A helical minibinder against ribosome-binding factor A

The starting design is a minibinder of 93 residues, folded into four helices and set against ribosome-binding factor A from Actinomycetota. All structures here are models, and every gain, loss or tie in binding is a computed verdict rather than a measurement.

The target sequence is: MRESSPRRYPRTARVNHVVQEVVADELERIDDDRLGMMTVTGVEVDPDLRHATVWLSSLSSETQEALGQHRVRLQGAIGRQMRMKRTPELRFRADPAVETGQRVEDILRGLEEDRD

The starting binder is: DELRRAVDAYEAYIDERVGDNPEARENQRANLAYVLRYARLAEEIESDGGPYREAADRLRAEGLDLEVDSLLNAGRRNIRRAERLERRRRRAR

Here is the predicted structure of the unmutated complex.
Amino acid sequence: MRESSPRRYPRTARVNHVVQEVVADELERIDDDRLGMMTVTGVEVDPDLRHATVWLSSLSSETQEALGQHRVRLQGAIGRQMRMKRTPELRFRADPAVETGQRVEDILRGLEEDRD
Amino acid sequence: DELRRAVDAYEAYIDERVGDNPEARENQRANLAYVLRYARLAEEIESDGGPYREAADRLRAEGLDLEVDSLLNAGRRNIRRAERLERRRRRAR
């Protein structure tokens, strides 16, 4: 089913997902209280691999400063774990589509209601 | 259970970090709401007989495995972060 699904993942979607997991996993290892209240909701790597945007559930100025101080460490984790032609420079942004997470939840809820 | 413990750990974190600063507390409460949403989603997907488990399995079968995995992993990370905050608080007394 998965290989024959009508929904297809372009190569960039799989790269985005792996980078998201690497970044989120490394952030979990950083012992910095300023980071303890945010969730990585997505990553978008630019097609030329020069930049990647890390979307966060919320982003205070305090958290943004902390992320800036750890940016090189996070990029290093990507470089070590990914065999990319180059390591993208990370940009951190508040996810304007936080409702996207709610939308997936609503879709899940709607599928259950349709069965009833 | 894990979600209740996560709430307690994050609320203690907020009290420790911001005390009575009203703007900082409001910002941290907003952050907490997002953290708990993903933690709840993960718990509900993984619970035996949970409300979203069957729907998540169906979405995976339809080729949306990356989306489901991302949400689940985010929620699991939020729970683990809460556990670490609780352990740190106990060590610090």

Binder helices 1 and 2 gather Y10, Y13, I14, L32 and V35 around M37, a methionine in a target loop. Binder L41, Y52, A55 and L59 rest on the target's helical L108. Helix 4 runs from target Y9 past H17 to an acidic stretch, where binder arginines pair with E21, E28, D31 and D33. Each variant edits the binder and is compared with the incumbent, the best design so far.

We begin with E54D and R81E. Binder E54 has no steady target contact, while R81 lies against target G36. The pair is predicted to diminish binding sharply, and the model cannot place the binder with confidence. A negative charge near the target's acidic loop may be repelled, though the edits are not tested separately.

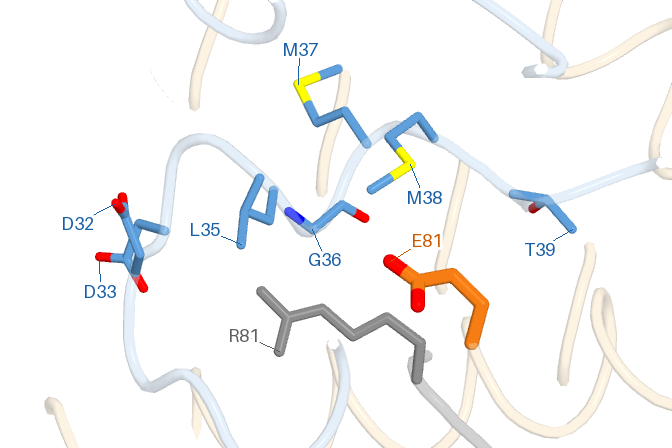
R81E beside the target loop from D32 to T39, with the old side chain gray, the new one orange and target residues blue. Dashes in these pictures mark polar contacts in a single prediction; the discussion ignores those that don't recur across predictions.

Next come R17Q and R77L. Binder R17 forms a salt bridge with target E62; R77 pairs with target E21, hydrogen-bonds to its backbone and touches A24. Affinity is expected to fall steeply, and no reliable pose emerges. Both replacements are neutral, so lost charge pairing is a plausible cause.

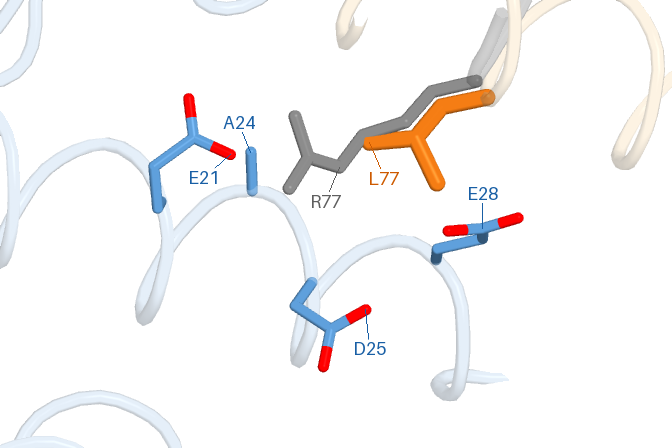
R77L near target E21, A24, D25 and E28, with the variant laid onto the earlier pose.

Another variant combines Y10S, at a tyrosine resting on target M37, with R77H, at the arginine serving target E21. This is predicted to diminish binding greatly, leaving the placement uncertain. Serine probably covers little of the methionine, and histidine lacks arginine's reach and dependable charge.

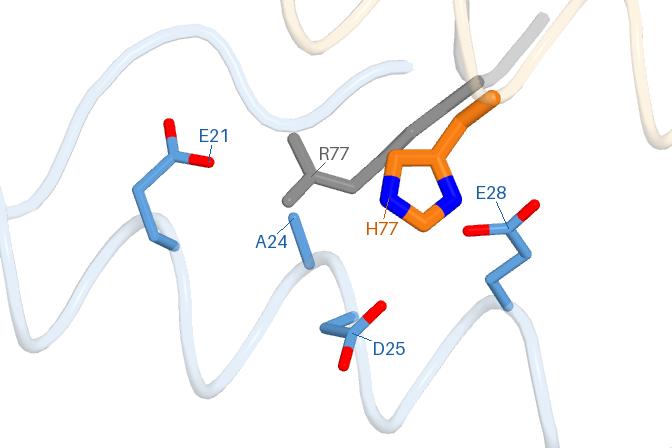
R77H among target E21, A24, D25 and E28, overlaid on the earlier pose.

Now consider R37S with Y52A. Binder R37 only grazes target G101 and E105, whereas Y52 lies on target L108 and R109 and hydrogen-bonds to the latter. Together they are expected to enhance affinity, and this becomes the incumbent. The pose shifts: S37 meets target I107, binder A33 reaches L108, A52 has no steady partner, and binder L71 leaves target V104. Trimming bulky side chains may let the binder settle more comfortably against this target helix.

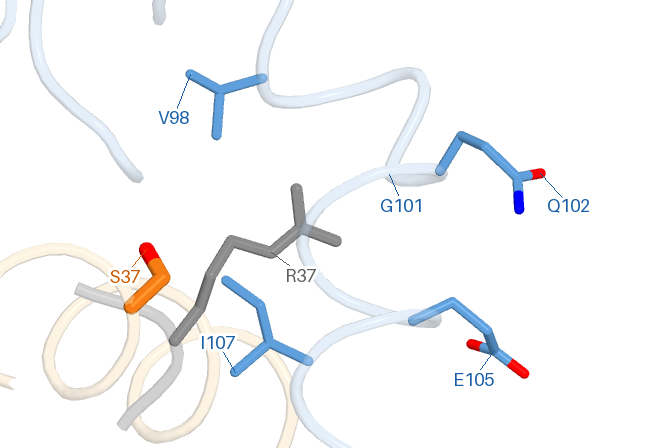
R37S with target V98, G101, Q102, E105 and I107.

On that background we make N31D and N78D. Binder N31 by now just brushes target M37 and S58, and N78 hydrogen-bonds to target T39. The change is predicted to boost binding, so both edits are carried forward. D31 sits against target S58, while D78 keeps the bond to T39 and packs against it too. As the pose moves, binder V35 gains target M38 and Y38 gains T41, while binder A33 leaves L108 and Y34 leaves T41 and S57. Aspartate may suit these hydroxyl-bearing partners, but the rearrangement could matter as much.

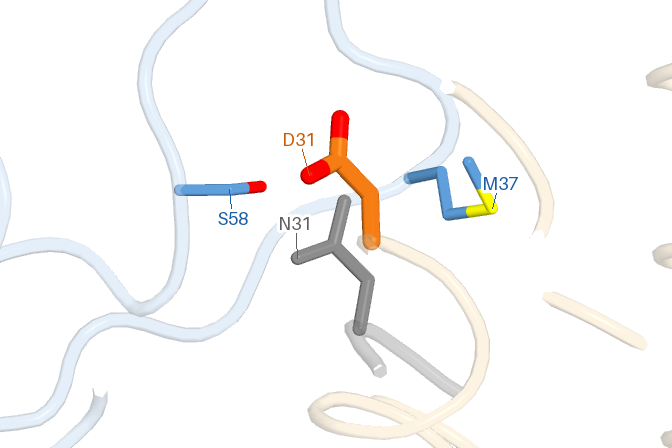
N31D next to target M37 and S58.

Take R60M and R77F. Binder R60 scarcely reaches target R8, while R77 now forms salt bridges with target E21 and D25 and leans on A24. We see a large predicted drop in binding, with no trustworthy pose. An aromatic ring cannot compensate those carboxylates, which makes position 77 the likelier cause.

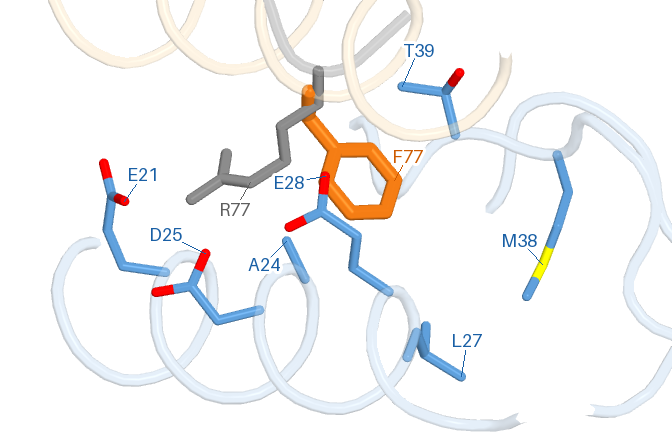
R77F with target E21, A24, D25, L27, E28, M38 and T39.

With I14L and L66M, one hydrophobic residue replaces another at each site. Binder I14 touches target M37; L66 lies against target Y9, R14 and H17, with a backbone hydrogen bond to Y9. The swaps are expected to reduce affinity substantially. M66 keeps its partners and adds target A13, but L14 loses M37. In the shifted pose, binder R81 and L85 reach that methionine, while Q28 leaves it, Y13 loses its bond to target D33, and binder D31 leaves S58. The fit around M37 seems sensitive to side-chain shape.

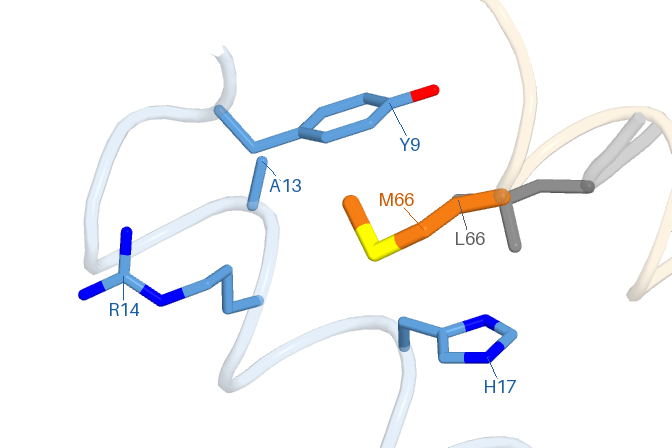
L66M against target Y9, A13, R14 and H17.

Y13D and L32V both alter residues touching target M37. Binder Y13 also covers target G36 and hydrogen-bonds to the backbone of D33. Predicted binding is much weaker, and the model finds no convincing arrangement. Both edits probably strip cover from the methionine, and aspartate also brings negative charge toward an acidic loop.

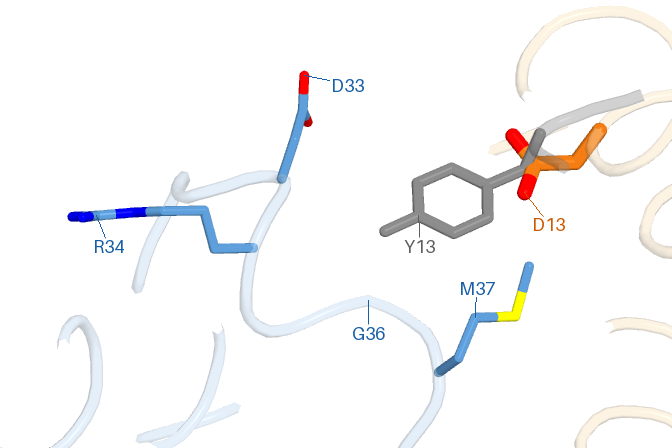
Y13D beside target D33, R34, G36 and M37.

We turn to R80Y and R81A. Binder R80 pairs with target E28, and R81 lies on target G36 while hydrogen-bonding to the backbone of M38. These edits are predicted to diminish binding severely, with no dependable pose to inspect. Presumably tyrosine cannot replace the salt bridge, and alanine offers no side-chain donor for the backbone.

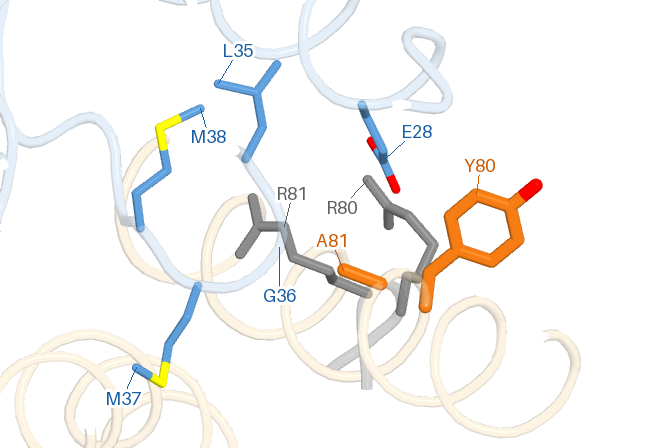
R81A and R80Y near target E28 and L35 to M38, with the variant superimposed on the earlier pose.

Then come A24E and L64M. Binder A24, in helix 2, has no regular target partner, and L64, in a loop, skims target Y9. This variant is expected to enhance affinity greatly and takes over as incumbent. E24 still has no steady contact, M64 still skims Y9, and the only addition is binder L85 on target G36. The contacts do not explain so large a gain; an effect on the binder's own fold is possible.

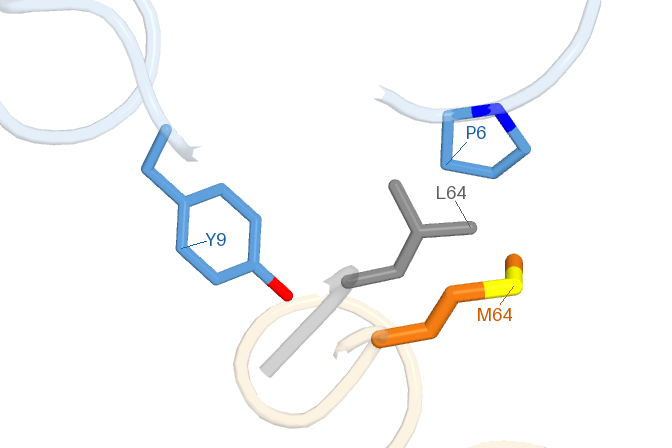
L64M near target P6 and Y9.

L66F and S70F introduce aromatic rings on helix 4, where L66 meets target Y9, R14 and H17, and S70 hydrogen-bonds to H17. A steep loss of affinity is predicted. F66 gives up target Y9 and adds V18, while F70 lies on H17, Q20 and E21 without the hydrogen bond. The binder moves: Y38 gains bonds to target Q20 and T41, and V35 trades M38 for T39, but Y13 and L32 let go of target D33 and M37, respectively. The rings may be too bulky for the original seating.

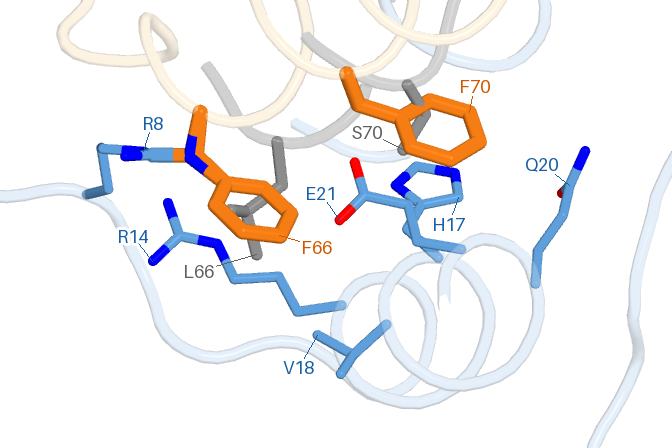
L66F and S70F with target R8, R14, H17, V18, Q20 and E21, the old binder laid onto the new pose.

Now we pair M64G, at the loop residue grazing target Y9, with R81K, at the arginine contacting target G36 and M38. The result is expected to reduce affinity markedly. K81 preserves the arginine's contacts, G64 still grazes Y9, and binder A55 gains target L111. However, binder D65, L66 and E67 lose their hydrogen bonds to Y9. Glycine may loosen the loop that presents them, though a cost from lysine cannot be excluded.

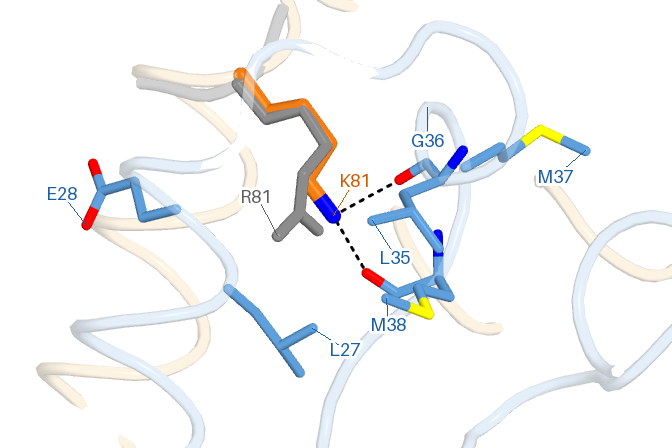
R81K with target L27, E28 and L35 to M38.

S37R restores the starting arginine where serine now has no steady contact, and it comes with S70F, at the hydrogen bond to target H17. This combination is predicted to diminish binding heavily. R37 hardly reaches target V98 and G101, F70 rests on target Q20 and T41, and binder L66 loses target R14. Both variants containing F70 lose the H17 bond and fare poorly, suggesting that a small polar residue fits better.

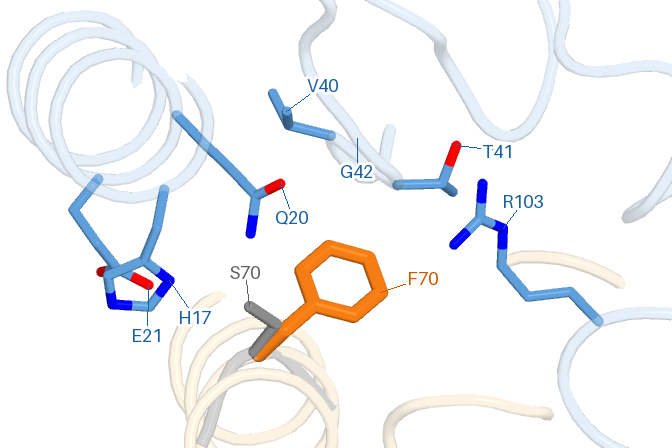
S70F among target H17, Q20, E21, V40, T41, G42 and R103.

In Q28F with E67K, the outgoing glutamine touches target M37 and the glutamate hydrogen-bonds to target Y9. The pair is expected to reduce affinity. F28 stays on M37, while K67 instead meets target L111, as does binder M64, and L59 reaches target E112. The backbone bonds from binder G63, D65 and L66 to Y9 disappear. The new packing apparently fails to repay the loss of that network.

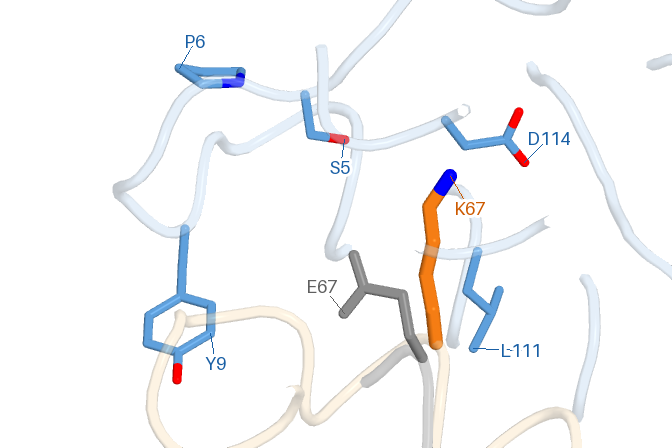
E67K with target S5, P6, Y9, L111 and D114.

Consider D31I and A55T. Binder D31 touches and hydrogen-bonds to target S58, and A55 sits on target L108. Here the edits are predicted to diminish binding. I31 packs against M37 and S58 but cannot make the hydrogen bond, while T55 stays on L108. Binder M64 and E67 gain target L111, M64 also reaches R115, and L85 leaves target G36. The polar bond may be worth more than the added packing.

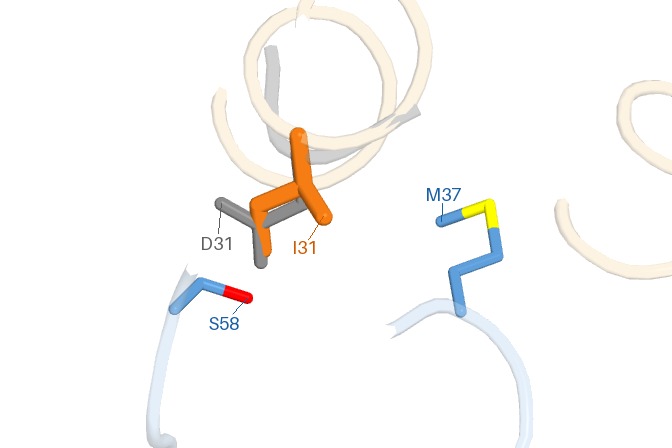
D31I beside target M37 and S58.

G63F and N73Q change a loop glycine whose backbone bonds to target Y9 and an asparagine that touches and hydrogen-bonds to target E21. Expected affinity drops a long way, and the pose is no longer well defined. The loop may need glycine's backbone freedom, or the longer glutamine may misplace its amide.

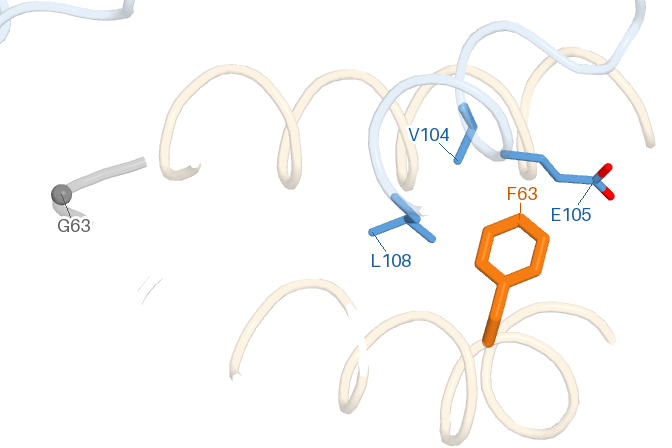
G63F with target V104, E105 and L108, the variant laid onto the earlier pose.

A74S and R77N replace an alanine in light contact with target T39 and V40, and the arginine bridging target E21 and D25. They are predicted to diminish binding strongly. S74 gains a hydrogen bond to the backbone of V40, but N77 only brushes target A24, D25 and E28. Binder N73 also loses its bond to E21, and R80 its salt bridge with E28. Arginine at 77 probably helps hold its neighbors in place.

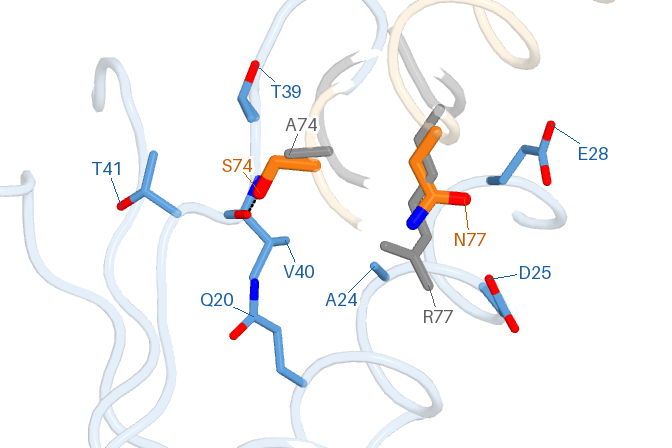
R77N and A74S with target Q20, A24, D25, E28 and T39 to T41.

The best design overall carries R37S, Y52A, N31D, N78D, A24E and L64M. It is expected to bind far better than the start, and its interface is modelled with confidence.

Its sequence is: DELRRAVDAYEAYIDERVGDNPEERENQRADLAYVLSYARLAEEIESDGGPAREAADRLRAEGMDLEVDSLLNAGRRDIRRAERLERRRRRAR

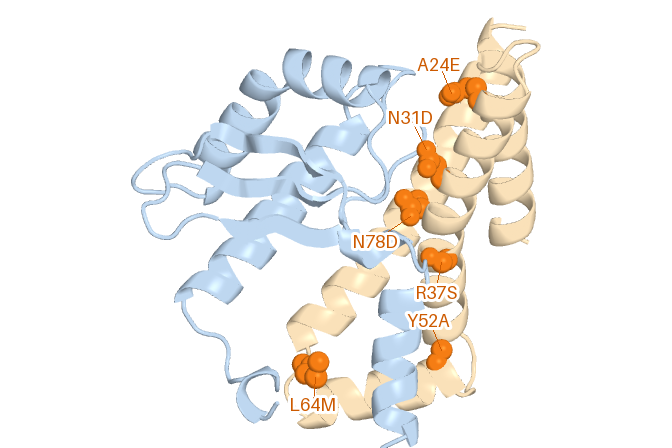
The whole final complex, with the target pale blue, the binder pale orange and side chains that differ from the start as orange spheres.

So what does this target want? Since edits always came in pairs, single-position lessons remain inferences. The predictions favor a close-fitting, largely hydrophobic pocket for target M37, built from binder Y10, Y13, I14, Q28, L32 and V35. Along the target's acidic stretch they favor long, positive side chains: R77 for E21 and D25, R80 and R84 near E28, and R88 for D31 and D33, with R81 bonding to the M38 backbone. Every variant replacing R77 or R81 fares far worse.

The predictions also favor compact polar residues, with binder D31, S70, N73 and D78 facing target S58, H17, E21 and T39, respectively. Target Y9 is best served by an intact binder segment from G63 to E67, and target V104, I107 and L108 by aliphatic residues at binder 41, 55, 59 and 71, with small side chains at 37 and 52. E24 and M64 are worth keeping, although their benefit is unexplained. What the predictions disfavor is removing positive charge opposite the acidic stretch, reshaping the methionine pocket, crowding target H17 with aromatic rings, and trading established hydrogen bonds for extra packing.